# Interface substitutions in a minibinder against a Halanaerobium DUF4911 protein

The target is a DUF4911 domain-containing protein from Halanaerobium, and the sequence used here may represent one domain of it. Its binding site is largely helical and faces helices 1 and 4 of a 90-residue minibinder.

Target sequence: MENTLKLRYKVDPKQINYIDMIIKAYEGIGIVNVDHDKKGEIWIDVTRGTKKEVKAVMEDLGKQFTVELISEP

Starting binder sequence: SRKKRFLLEVGEFLKDLYKDSKNRKARALAKRMVRVAKKAMTADNKRLLRYATEFERLLERVDDRDNEKFRLLAPIALRRIRRIKREAAQ

Here is the predicted structure of the unmutated complex.
């Protein structure tokens, strides 16, 4: 399997564009997706090789605003 | 095309970040960055190298140490932009 694992987060909706920019800037660590059915919920497609790095980036962003990990595989 | 789209996304993010800012220099530079990024969207590799170089110089000139989002994003974005330049030069 798999290429991608889904890390689900609940975040401040106003910060989603910033989160997306940061993840994109690291290049190749993940892809941010917005859950249009649940406000503030996103998932980040990662690999087994990038999961830890993305979690560390999200934890660091969580020092600036609300970032809550909802689920991970 | 993802390389070109990244330039535009950075430019648009900074334009929005500085939209209502008292930092007139950063606001003006961000607008110029968007214009350069739009030109890069249709560029071949030679022109992409030129536009990415100009974009890099504009981003470096923003140099806003008082904006936390800029401070975190800028060094990360610069590393990716420099990689884009290296790949366009091949």
């Amino acid at each position: 399997m798999e290429n991608t694992l889904k890390l689900r987060y609940k975040v401040d909706p106003k910060q989603i564009n910033y989160i997306d920019m940061i993840i994109k800037a690291y290049e190749g660590i993940g892809i941010v997706n917005v859950d249009h059915d649940k406000k503030g919920e996103i998932w980040i497609d990662v690999t087994r090789g990038t999961k830890k790095e993305v979690k560390a980036v999200m934890e660091d962003l969580g020092k600036q605003f609300t970032v809550e990990l909802i689920s991970e595989p | 095309s993802r390389k070109k789209r990244f330039l535009l996304e950075v430019g648009e993010f900074l334009k929005d970040l500085y939209k209502d800012s008292k930092n007139r220099k950063a606001r003006a530079l961000a607008k110029r960055m968007v214009r350069v990024a739009k030109k890069a969207m249709t560029a071949d590799n030679k022109r992409l190298l030129r536009y990415a170089t100009e974009f890099e110089r504009l981003l470096e000139r923003v140099d806003d140490r008082d904006n936390e989002k800029f401070r975190l994003l800028a060094p990360i974005a610069l590393r990716r932009i420099r990689r884009i330049k290296r790949e366009a030069a091949q």

On the target, Tyr18, Met21, Ile22, Ala25 and Tyr26 form a mostly nonpolar surface. Around it lie the polar Gln15, Asn17 and Lys24, the loop residue Glu27, and a helical stretch bearing Asp60, Leu61 and Gln64.

All structures and binding effects are predicted by computation, with nothing measured experimentally. Each variant carries substitutions in the binder and is compared with the parent sequence, meaning the best design up to that point.

## Val10 to Tyr and Arg80 to Ala

Val10 in helix 1 rests against target Met21, while Arg80 in helix 4 forms a salt bridge with target Glu27 and a hydrogen bond to the backbone of target Lys24. With both replaced, predicted affinity falls sharply. Tyr10 still meets Met21, but Ala80 only grazes target Ala25. Losing the arginine's polar bonds is a likely cause, though the bulkier tyrosine may contribute.

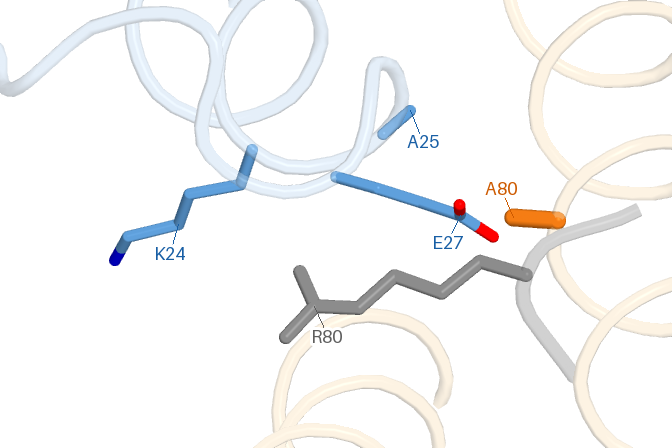
Arg80 to Ala, with the old side chain gray, the new one orange, and target Lys24, Ala25 and Glu27 blue. The close-ups each come from a single predicted structure, whose polar contacts are dashed; the text goes by what most predictions agree on, which may be fewer bonds.

## Lys69 to Met and Arg79 to Phe

In helix 4, Lys69 donates a hydrogen bond to target Gln15 and lies against target Tyr18, whereas Arg79 has no stable target contact. The variant comes out far behind in the prediction. Met69 keeps the Tyr18 contact without the hydrogen bond, and Phe79 gains no partner. This suggests that the polar tip at position 69 matters, although an indirect effect of Phe79 is possible.

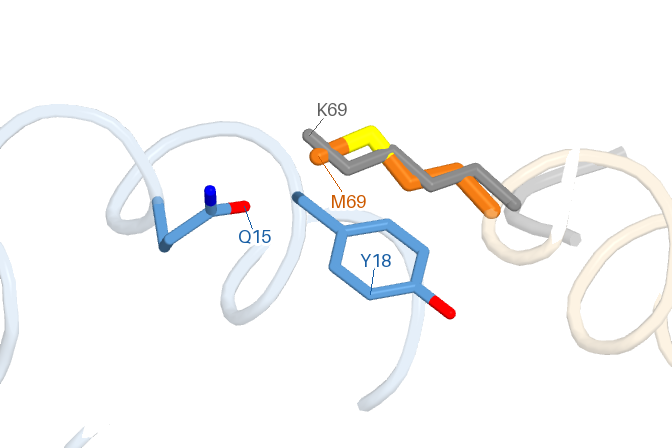
Lys69 to Met beside target Gln15 and Tyr18.

## Phe13 to Leu and Arg83 to His

Phe13 in helix 1 spans target Tyr18 and Met21, and Arg83 in helix 4 pairs with target Glu27. Predicted binding is much weaker after these substitutions. Leu13 reaches only Met21, and His83 forms no salt bridge. Either loss could be responsible, and contacts gained by binder Glu68 and Lys69 apparently do not compensate.

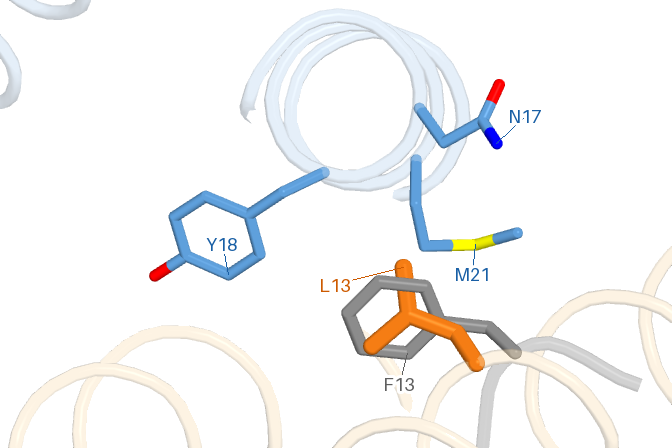
Phe13 to Leu with target Asn17, Tyr18 and Met21.

## Ile76 to Pro and Arg83 to Leu

Ile76 in helix 4 sits on target Ala25 and Tyr26, while Arg83 supplies a salt bridge to target Glu27. Predicted affinity is essentially unchanged, and the parent sequence stays. Pro76 covers the same residues as isoleucine, but Leu83 loses the salt bridge. The substitutions may both be neutral, or their effects may cancel.

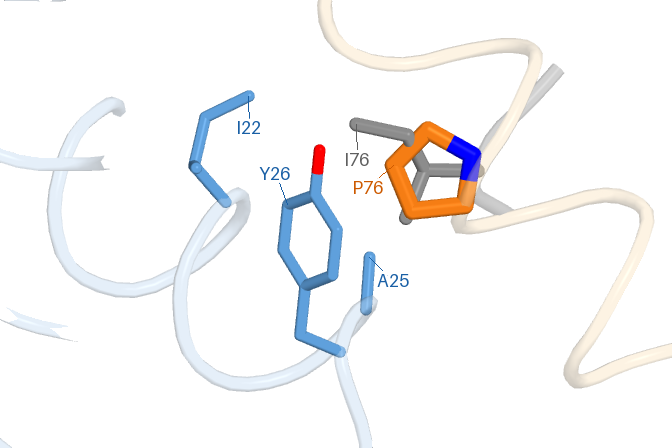
Ile76 to Pro near target Ile22, Ala25 and Tyr26.

## Phe6 to Leu and Arg80 to Asn

The ring of Phe6 in helix 1 contacts target Met21, Lys24 and Ala25, and Arg80 links target Glu27 with the Lys24 backbone. Shortening both makes predicted affinity fall steeply. No reliable bound arrangement emerges, so new contacts cannot be assigned. The smaller side chains plausibly weaken the hold of both helices at once.

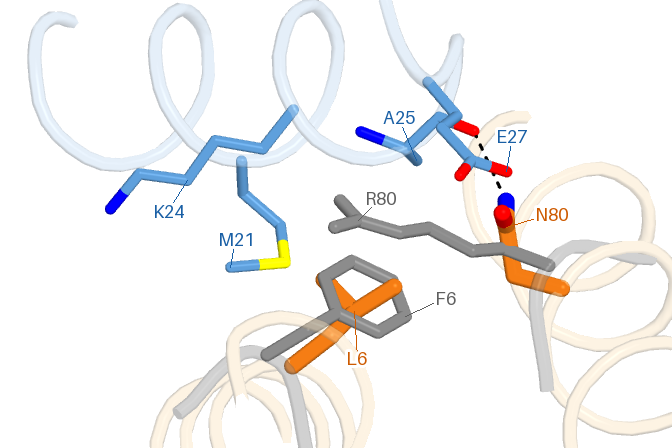
Arg80 to Asn and Phe6 to Leu with target Met21, Lys24, Ala25 and Glu27.

## Ile76 to Pro

Here Ile76, which contacts target Ala25 and Tyr26, is replaced alone. The variant comes out ahead in the prediction and becomes the parent sequence. Pro76 keeps both partners. Binder Glu68 gains contact with target Gln64, while binder Phe6 and Leu72 ease away from target Met21 and Ile22, respectively.

These contacts do not clearly explain the gain, though proline can bend a helix and may reseat this one. Since the same proline gives no gain alongside Leu83, removing Arg83 probably carries a cost in that variant.

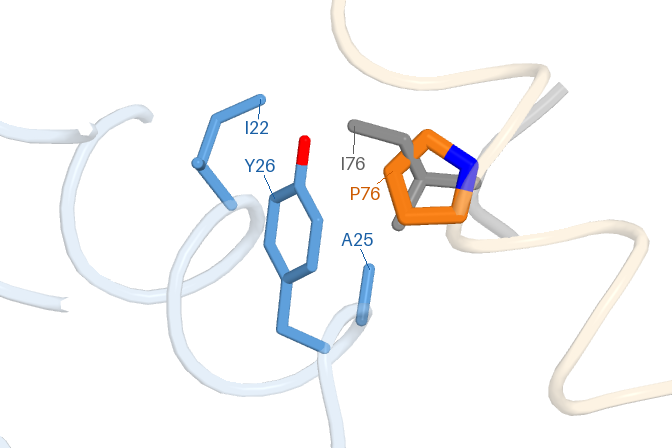
Ile76 to Pro facing target Ile22, Ala25 and Tyr26.

## Val10 to Trp and Leu72 to Arg

Val10 touches target Met21, and Leu72 in helix 4 now only skims target Tyr18, Ile22, Asp60, Leu61 and Gln64. The pair gives far weaker predicted binding. Arg72 gains a salt bridge to Asp60 and Trp10 stays on Met21, but binder Phe6 and Glu9 lose their packing against target Lys24. The large indole may be displacing helix 1.

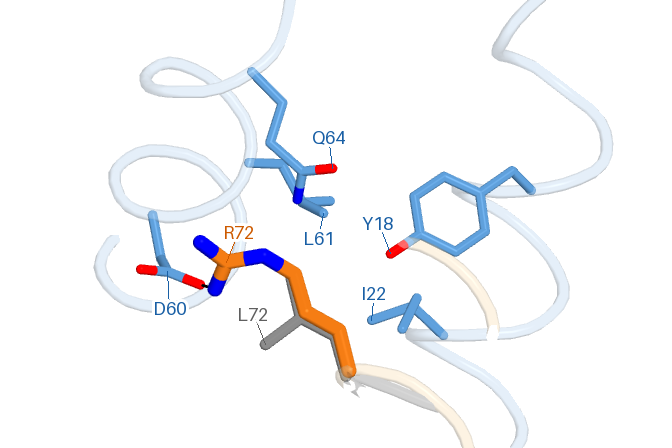
Leu72 to Arg among target Tyr18, Ile22, Asp60, Leu61 and Gln64.

## Phe6 to Glu and Phe13 to Thr

In the parent sequence, Phe6 lies against target Lys24 and Ala25, and Phe13 against target Tyr18 and Met21. Predicted affinity falls greatly, and the complex cannot be modelled with confidence. A carboxylate and a small polar side chain are probably poor replacements for rings covering a nonpolar surface, although their separate effects are unresolved.

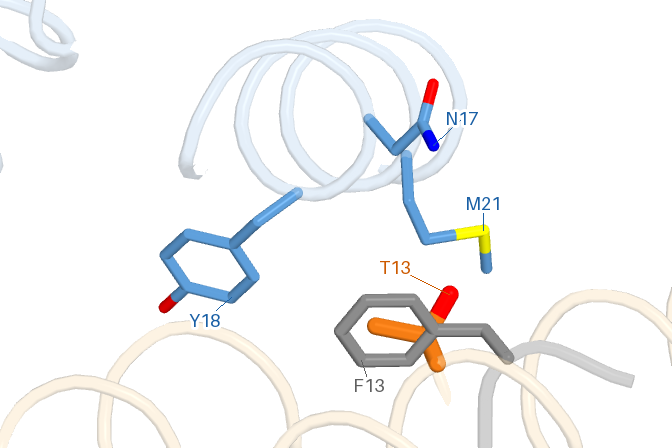
Phe13 to Thr beside target Asn17, Tyr18 and Met21.

## Lys69 to Trp and Ala77 to Leu

Lys69 engages target Gln15 and Tyr18, while Ala77, further along helix 4, just brushes target Ala25. Enlarging both puts the variant far behind in the prediction. Trp69 contacts target Gln15, Tyr18, Gln64 and Phe65, and Leu77 meets Ala25. However, the Gln15 hydrogen bond disappears and helix 1 loses packing against target Met21 and Lys24. Added bulk on one helix may lever the other away.

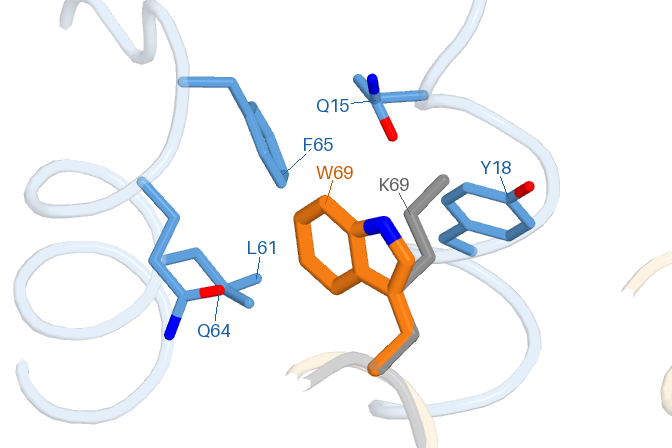
Lys69 to Trp with target Gln15, Tyr18, Leu61, Gln64 and Phe65.

## Lys3 to Asp and Val10 to Leu

Lys3, near the start of helix 1, has no persistent target contact, and Val10 adjoins target Met21. Predicted affinity rises, and both substitutions are carried forward. Leu10 keeps the Met21 contact and binder Phe6 regains its own, although binder Glu9 loses packing against target Lys24. Asp3 lies near the like-charged target Glu27, which is unlikely to help directly. A better fit of leucine around Met21 is therefore plausible, but neither substitution is tested alone.

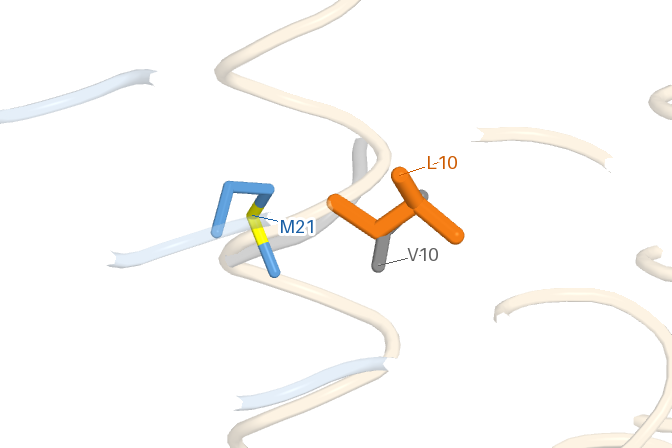
Val10 to Leu against target Met21.

## Ala77 to Gly

This substitution removes a methyl group that lightly touches target Ala25. Predicted binding is about the same, so Ala77 is retained. Gly77 is similarly marginal to the interface, suggesting that the methyl adds little.

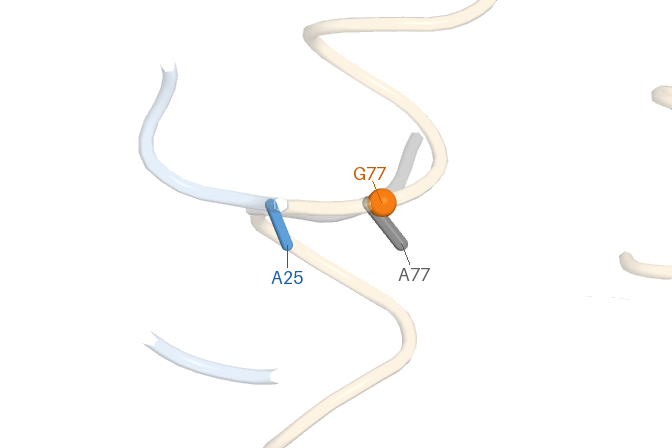
Ala77 to Gly near target Ala25.

## Leu72 to Ile and Glu87 to Arg

Leu72 makes only glancing contacts, including with target Ile22 and Leu61, and Glu87, near the end of helix 4, has no regular target partner. Predicted binding is stronger, making this variant the parent sequence. Ile72 remains loosely engaged, whereas Arg87 joins binder Arg80 and Arg83 in forming salt bridges to target Glu27. Arg80 also gains contact with target Ala25. The charge reversal near Glu27 is the likelier explanation, though it is not isolated.

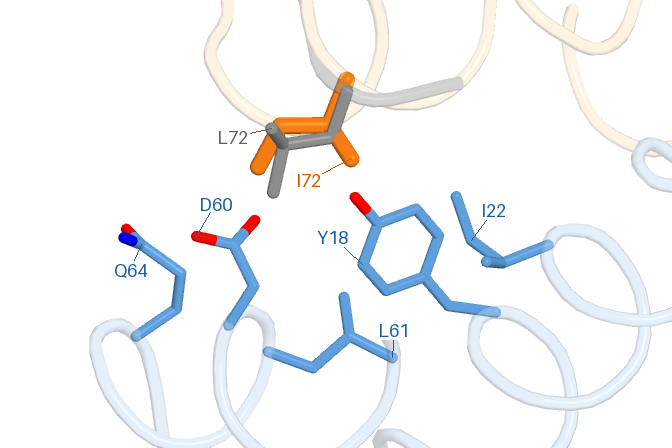
Leu72 to Ile among target Tyr18, Ile22, Asp60, Leu61 and Gln64.

## Glu68 to Asn and Ile72 to Arg

Glu68 in helix 4 leans on target Gln64, which Ile72 only grazes. The variant draws level in the prediction and is not adopted. Asn68 largely withdraws, while Arg72 contacts Gln64 and forms a salt bridge with target Asp60. Gain and loss may balance. The tolerance of Arg72 here also points toward Trp10 as the liability in their earlier pairing.

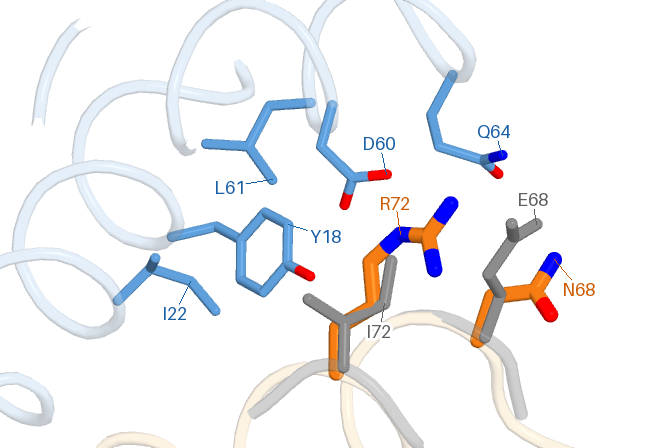
Ile72 to Arg and Glu68 to Asn with target Tyr18, Ile22, Asp60, Leu61 and Gln64.

## Ile72 to Trp

Ile72, loosely placed between target Ile22 and the helix bearing target Asp60, gives way to a large aromatic residue. Predicted affinity hardly moves, and isoleucine stays. Trp72 lies against target Asp60 and Gln64, but covering these polar side chains probably offers little hydrophobic benefit.

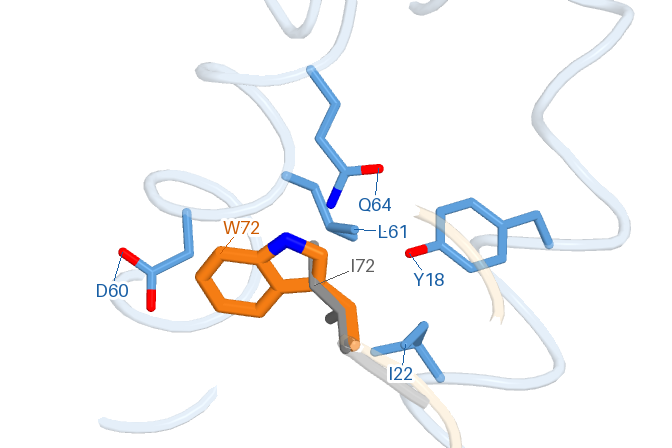
Ile72 to Trp beside target Tyr18, Ile22, Asp60, Leu61 and Gln64.

## Arg83 to Lys

Arg83 lies against target Glu27 in a salt bridge, and lysine offers the same charge with less reach. Predicted binding is comparable, leaving the parent sequence in place. Lys83 scarcely contacts Glu27. With binder Arg80 and Arg87 both available to that carboxylate, the bridge from position 83 may now be dispensable.

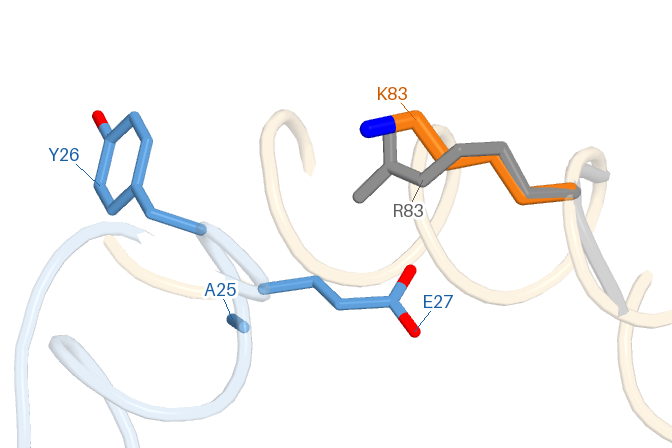
Arg83 to Lys near target Ala25, Tyr26 and Glu27.

## Glu68 to Asp and Leu73 to Arg

Glu68 contacts target Gln64, and Leu73 in helix 4 nestles against target Met21 and Ile22. A large fall in predicted affinity follows, with no dependable model of the complex. Placing a charge against the nonpolar center of the site is the probable cause, though shortening residue 68 may add to it.

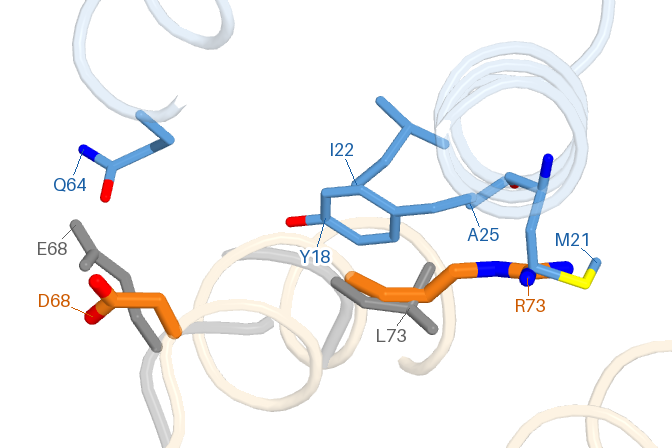
Leu73 to Arg and Glu68 to Asp, overlaid on the parent's pose, with target Tyr18, Met21, Ile22, Ala25 and Gln64.

## Lys69 to Gln

Lys69 hydrogen-bonds to target Gln15 and runs alongside target Tyr18. With glutamine in its place, predicted affinity holds steady, and lysine is kept. Gln69 preserves both interactions. Together with the methionine and tryptophan variants, this suggests that hydrogen bonding matters more here than positive charge.

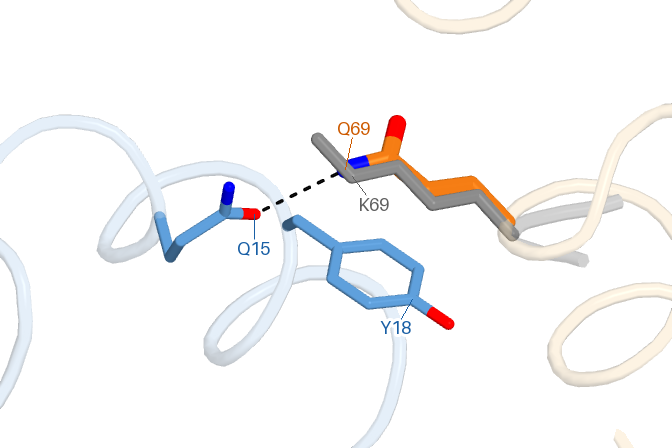
Lys69 to Gln with target Gln15 and Tyr18.

## The resulting design and what the predictions favor

The best design of the series carries Lys3 to Asp, Val10 to Leu, Leu72 to Ile, Ile76 to Pro and Glu87 to Arg. It comes out far ahead of the starting binder in the prediction, and its interface is modelled with confidence.

Final binder sequence: SRDKRFLLELGEFLKDLYKDSKNRKARALAKRMVRVAKKAMTADNKRLLRYATEFERLLERVDDRDNEKFRILAPPALRRIRRIKRRAAQ

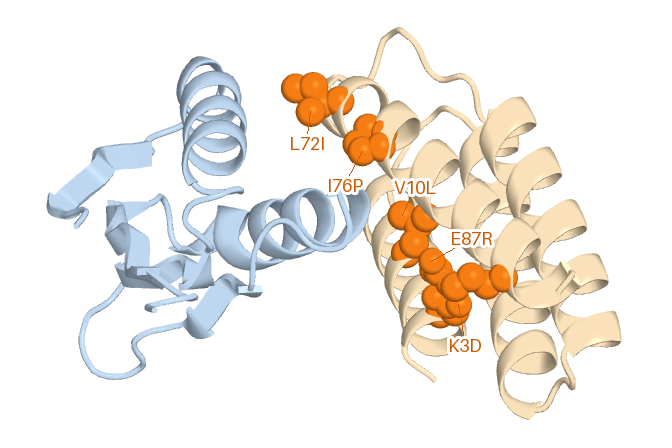
The final complex, with the target pale blue, the binder pale orange and side chains that differ from the start as orange spheres.

The predictions favor nonpolar coverage of target Tyr18, Met21, Ile22, Ala25 and Tyr26, supplied by binder Phe6, Phe13, Leu10, Leu73 and Pro76. At one edge, they favor a hydrogen-bonding lysine or glutamine at binder position 69 for target Gln15. At the other, they favor arginines around target Glu27: binder Arg80, which also reaches the target backbone, supported by Arg83 and Arg87. Binder position 72 accepts varied side chains, and extra contacts there bring no clear predicted gain.

The changes to avoid are inferred from paired substitutions, so each is less certain individually. In the binder, they are shrinking the rings at positions 6 and 13, placing a large aromatic at 10, putting a charge at 73, removing the hydrogen bond at 69 and shortening Arg80.